Q: What surface of the target does this antibody Fv cover?

A: The target is a nucleotidyltransferase domain-containing protein from the Terrabacteria group. The binder covers a helix bearing hydrophobic and acidic side chains, the loop after it, and neighbouring strands.

Q: Here is the target: MGAEGAREPVTAGAENAPHTGATGIPDQVRSALRACFQAYPWVKRVLVFGSRARGDAEERSDIDLAVEAPGASEHQWLELYFAIEELDTLLKIDLVRLEHASDELRREILSHGVTVYERS

And the starting binder: VH: QVHLVQSGSELKKPGASVKVSCKASGYTSNIYAMKWVRQAPGQGLEWMGWIDTDTGEPAYAQGFTGRFVFSLDTSVDTAFLEISSLKTEDTGIYYCATAYLELGPDYGGRYERQEVWGRGTLVTVSS VL: QSVLTQPPSASGTPGQSVNISCSGSSSEMKNRNVYWYQQLPGTAPKLLIYRYNERPSGVPDRFSGSKSDTSASLAISGLRSEDEADYYCATSDYQKKLTLFGGGTKLTVL

How should I read the comparisons?

A: The structures, and every verdict on whether binding improves, weakens or holds, come from computation rather than measurement. Each candidate is built on and compared with the baseline, the best design so far. Numbering runs sequentially along each chain, and residues without a heavy-chain or light-chain label are the target's.

Q: What do heavy-chain R110Q, Y111A and R113A do?

A: Heavy-chain R110 forms salt bridges with D64 and D94 and touches V96. Heavy-chain Y111 lies against W77, Y81 and R97 and hydrogen-bonds to H100, while heavy-chain R113 meets F82 and pairs with E85. Replacing all three brings a large predicted loss. No reliable pose emerges, but stripping charge and aromatic surface from CDR-H3 probably removes an anchor.

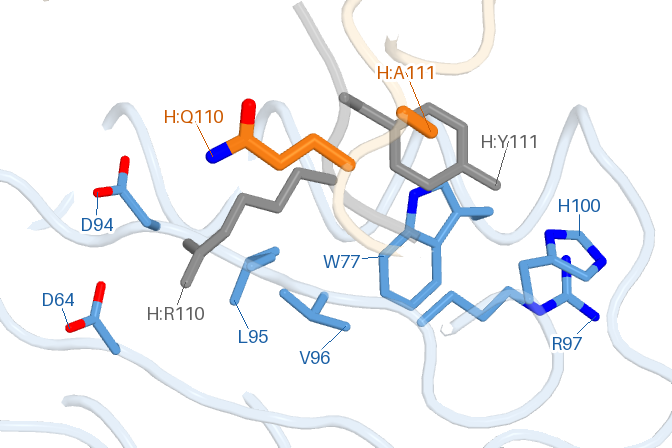
Heavy-chain Y111A and R110Q near D64, W77, D94 and H100, with old side chains gray, new ones orange and target residues blue. Here and below, any dashes link polar atoms that lie close in one sampled model; a bond that most other predictions lack is treated as absent in the text.

Q: And heavy-chain L101Y with light-chain R51K?

A: The leucine rests on L78 and Y81; the arginine touches E85 and hydrogen-bonds to the T89 and L91 backbone. This candidate is a poorer predicted binder. Its pose is uncertain, though tyrosine may crowd the helix, or lysine may miss arginine's multiple bonds.

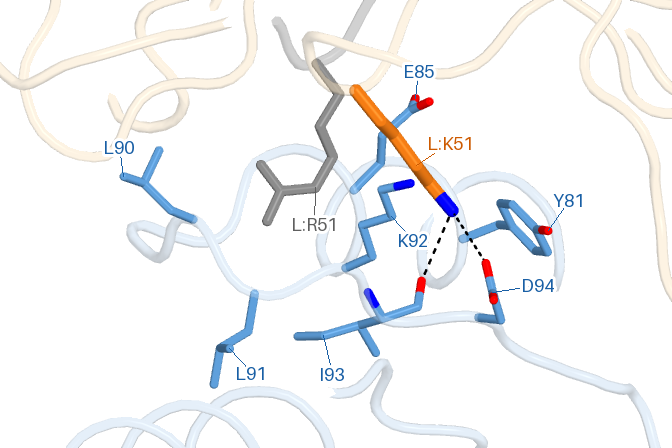
Light-chain R51K near E85, L90 and L91.

Q: What about heavy-chain D54T and R113S with light-chain Y52K?

A: The aspartate touches H75 near E79, the arginine meets F82 and E85, and the tyrosine contacts L90 and bonds to its backbone. The set is predicted to be neutral, so the baseline stays. The new residues make little contact, but light-chain R51 gains salt bridges to E85 and D94, perhaps compensating.

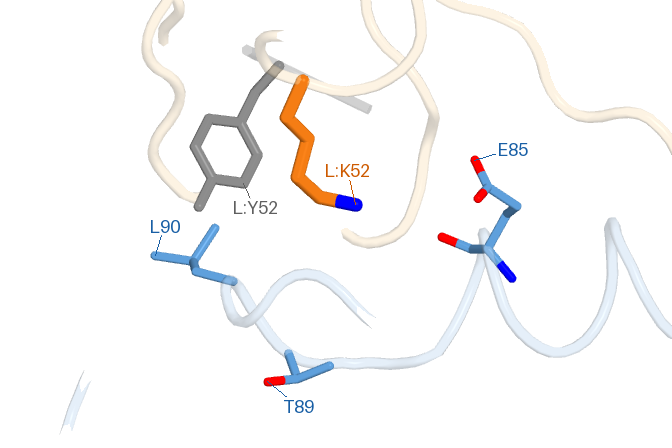
Light-chain Y52K beside E85, T89 and L90.

Q: How do heavy-chain G108P and light-chain Y94H fare?

A: The glycine grazes the region around H100, and the tyrosine leans on E86. Predicted binding is essentially unchanged, and neither is kept. Proline reaches S102 and histidine still meets E86, apparently an even trade.

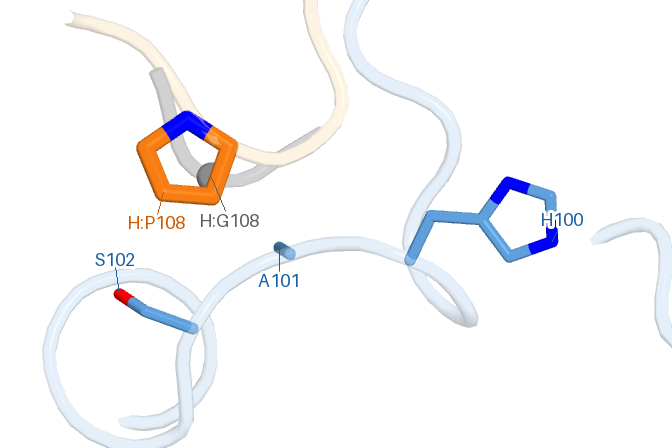
Heavy-chain G108P by H100, A101 and S102.

Q: What of heavy-chain A33D with light-chain Y94F and Q95R?

A: Only the tyrosine has a steady contact, with E86. The result is a predicted gain and becomes the baseline. Phenylalanine keeps that contact, suggesting the hydroxyl is dispensable, and heavy-chain D52 gains a hydrogen bond to H75. The replacements' own contacts don't explain the improvement.

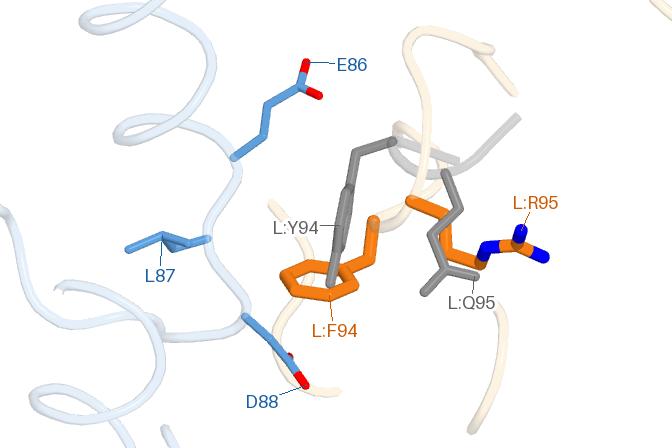
Light-chain Y94F and Q95R near E86, L87 and D88.

Q: And heavy-chain Y32L with light-chain N31G?

A: This CDR-H1 tyrosine covers H75, L78, E79 and F82; the asparagine touches D88. The pair is predicted to be beneficial and is carried forward. Leucine retains those contacts except F82, along with a backbone bond to H75, while glycine only skims E86 and D88. Smaller side chains may let the loops settle better.

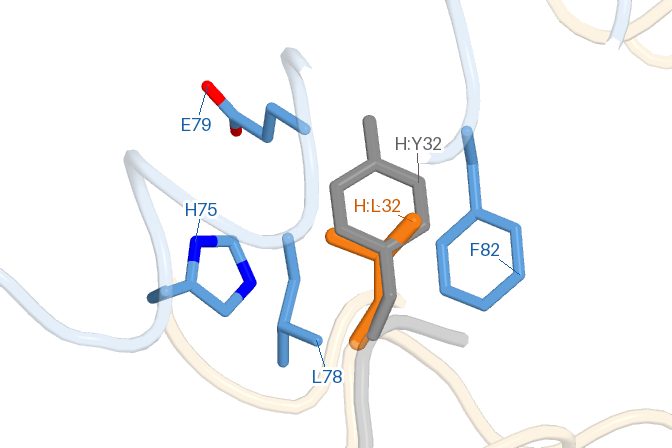
Heavy-chain Y32L with H75, L78, E79 and F82.

Q: What happens with heavy-chain T55S and Q114K?

A: Neither original residue steadily touches the target. The candidate is expected to be a stronger binder and becomes the baseline. The new residues also lack steady contacts, though heavy-chain Y111 gains a hydrogen bond to W77. Added positive charge may suit this acidic surface.

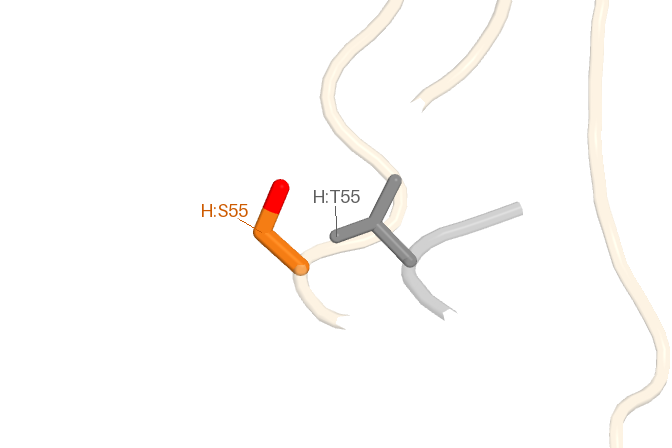
Heavy-chain T55S, with no target residue close enough to draw.

Q: How about heavy-chain N30S, D54E and L103P with light-chain K96T?

A: The asparagine grazes E74 and L78, the aspartate touches H75, and the others have no steady partner. There is a predicted gain, so all four stay. Glutamate hydrogen-bonds to H75, and the heavy-chain G109 backbone bonds to those of R97 and H100. Longer reach or a proline-stiffened CDR-H3 could be responsible.

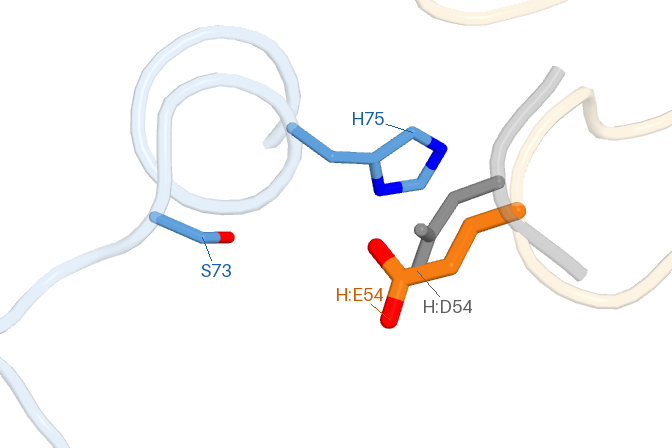
Heavy-chain D54E near S73 and H75.

Q: And light-chain Y50W and S92Q?

A: The framework tyrosine sits against E85, and the CDR-L3 serine hydrogen-bonds to E86. The pair is predicted to be deleterious and is dropped. Tryptophan still meets E85, but glutamine hardly reaches E86. The lost bond or extra bulk may account for it.

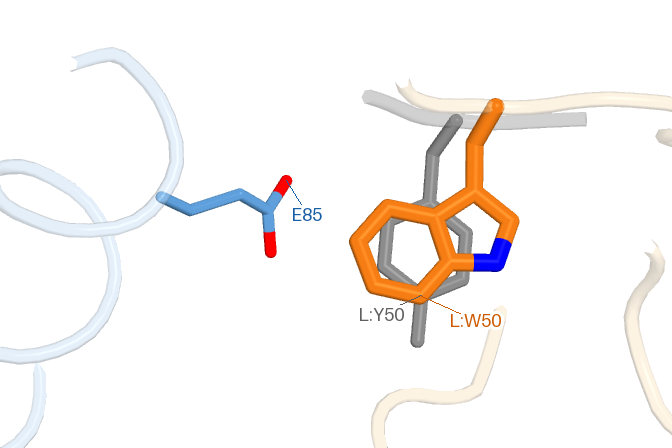
Light-chain Y50W beside E85.

Q: What comes of heavy-chain A99M, G104I and G108P?

A: In CDR-H3, the alanine touches F82, the first glycine has no steady partner, and the second brushes the H100 region. This is a better predicted binder, adopted as the baseline. Methionine meets F82, proline meets A101, and isoleucine stays free. Fuller packing or a stiffer loop may help, although the same proline appeared in a neutral candidate.

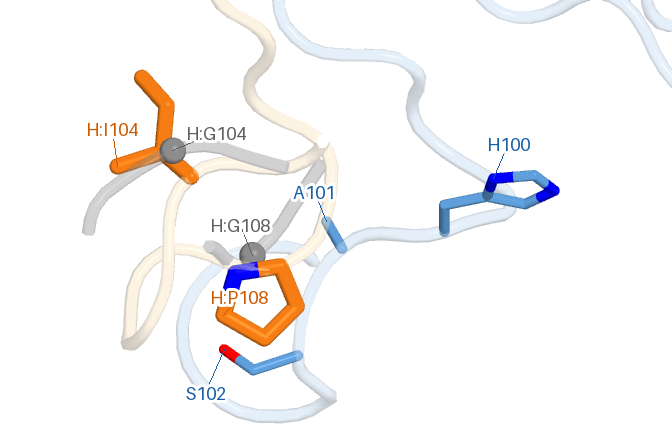
Heavy-chain G108P and G104I with H100, A101 and S102.

Q: What about heavy-chain L32T with light-chain Y35R?

A: The leucine now rests on L78, E79 and F82, and the tyrosine hydrogen-bonds to E86. The candidate is expected to be a weaker binder and is set aside. Threonine contacts H75 and L78 but leaves E79 and F82, while arginine forms a salt bridge with E86. That bridge may not repay the lost packing.

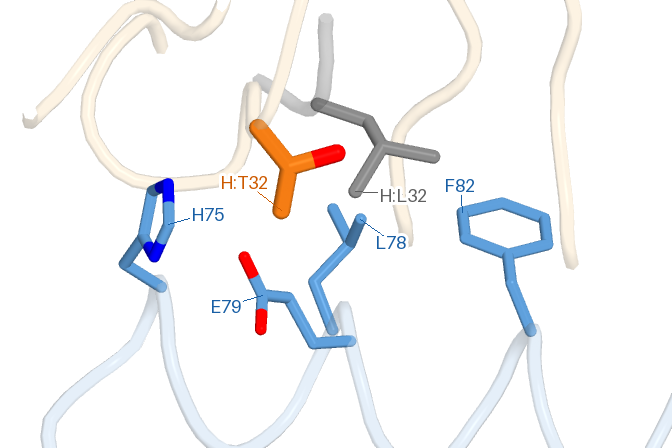
Heavy-chain L32T with H75, L78, E79 and F82.

Q: And heavy-chain L32T with heavy-chain R110F?

A: The leucine covers the same helix patch, and the arginine pairs with D64 and touches V96. The predicted loss is large. Threonine behaves as before; phenylalanine contacts V96 and L105 but cannot form the salt bridge. Since both candidates share the threonine, losing that bridge plausibly explains the steeper drop.

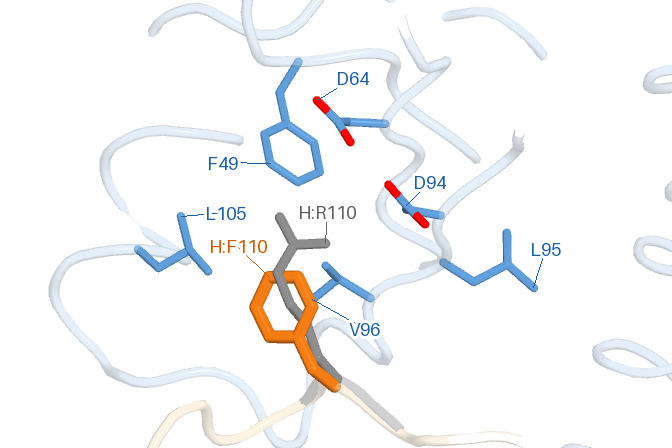
Heavy-chain R110F near D64, D94, V96 and L105.

Q: How do heavy-chain G109R and R113L fare?

A: The glycine makes backbone bonds with R97 and H100; the arginine meets F82 and pairs with E85. The replacements are predicted to be strongly deleterious. The new arginine touches V96 without those bonds, and leucine keeps only F82. An earlier neutral candidate also lacked heavy-chain R113, so losing glycine is the likelier cause.

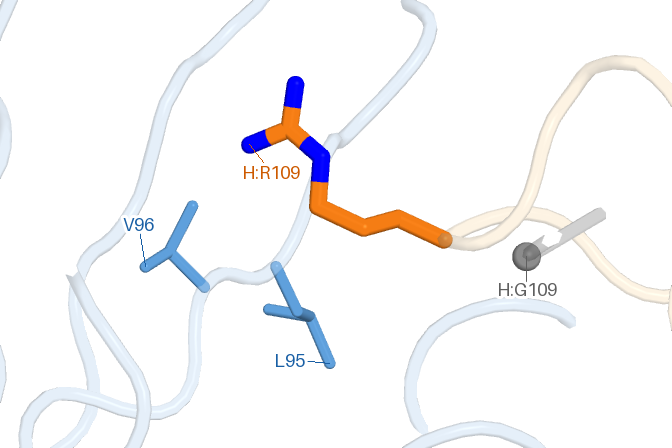
Heavy-chain G109R near L95 and V96, with the old binder laid onto the new pose.

Q: What of heavy-chain T53D and Y100F?

A: The threonine only brushes H75, and the tyrosine L78 and F82. The pair is predicted to be neutral, leaving the baseline in place. Both contacts remain marginal, which probably explains the tolerance.

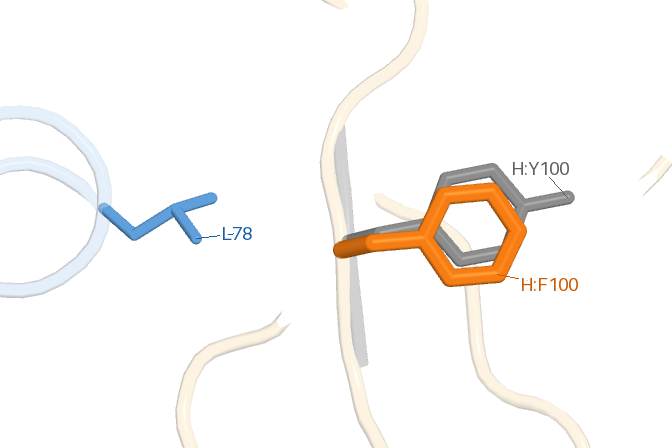
Heavy-chain Y100F near L78.

Q: And heavy-chain E54D and E112K with light-chain G31N and F94H?

A: The glutamates respectively touch H75 and graze Y81, the glycine skims D88, and the phenylalanine rests on A83 and E86. Neither gain nor loss is predicted, and none is kept. Asparagine makes a backbone bond with T89 and histidine bonds to D88, but light-chain R51 trades its E85 and T89 contacts for others, perhaps cancelling any benefit.

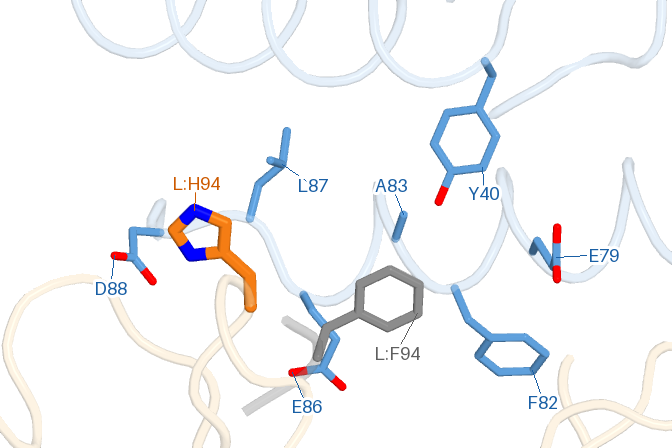
Light-chain F94H near A83, E86 and D88.

Q: What about heavy-chain Y100F and L101V with light-chain R51H and D93E?

A: The leucine spans L78, Y81 and F82, the arginine bonds to the E85, L87 and T89 backbone, and the other two make glancing contacts. This is a much poorer predicted binder. Valine loses Y81, histidine loses the T89 bond and E85 packing, and the glancing contacts fade. Shorter reach at either main site may be the cause.

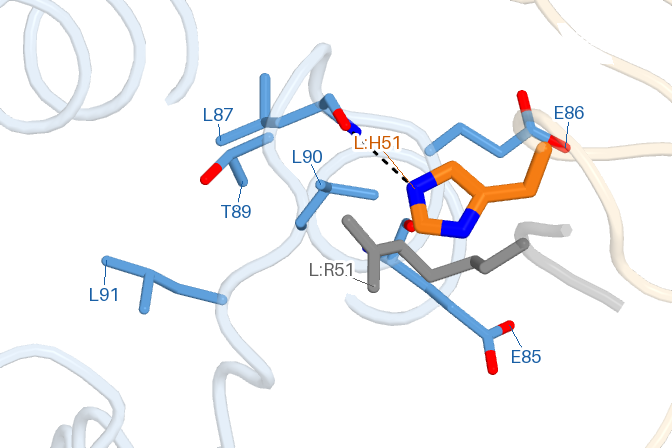
Light-chain R51H near E85, L87 and T89.

Q: Which design comes out best?

A: The baseline established with heavy-chain A99M, G104I and G108P, which is expected to be a far stronger binder than the start. It also carries heavy-chain N30S, Y32L, A33D, D54E, T55S, L103P and Q114K, and light-chain N31G, Y94F, Q95R and K96T.

Its sequence is: VH: QVHLVQSGSELKKPGASVKVSCKASGYTSSILDMKWVRQAPGQGLEWMGWIDTESGEPAYAQGFTGRFVFSLDTSVDTAFLEISSLKTEDTGIYYCATMYLEPIPDYPGRYERKEVWGRGTLVTVSS VL: QSVLTQPPSASGTPGQSVNISCSGSSSEMKGRNVYWYQQLPGTAPKLLIYRYNERPSGVPDRFSGSKSDTSASLAISGLRSEDEADYYCATSDFRTKLTLFGGGTKLTVL

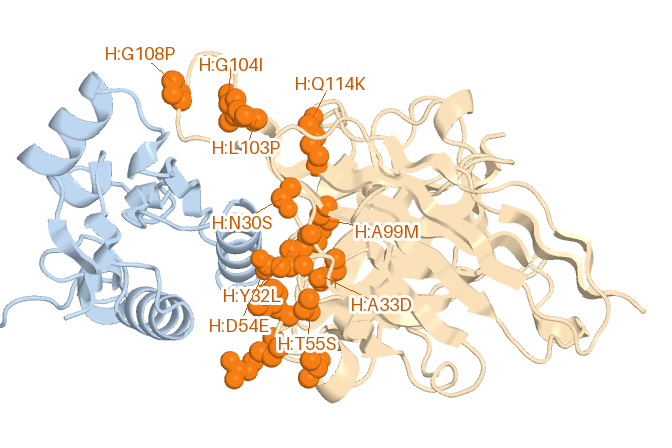
The final complex, target pale blue and binder pale orange, with side chains that differ from the start as orange spheres.

Q: So what does this target want from a binder?

A: The predictions favor hydrophobic side chains over L78, Y81 and F82, supplied by heavy-chain L32, M99 and L101. Beside that patch, they favor heavy-chain G109 for backbone bonding, heavy-chain R110 for its charge against D64, and aromatic heavy-chain Y111 against W77 and R97. Light-chain R51 offers hydrogen-bond donors to the backbone at the helix end, while heavy-chain R113 and light-chain Y35 engage E85 and E86.

The predictions argue against shortening or neutralizing the central anchors, putting bulk at heavy-chain position 109, or trading helix packing for a new salt bridge. Peripheral sites such as heavy-chain 53 and 54 and light-chain 94 look more tolerant. Because the replacements all come in groups, each single-position preference remains an inference.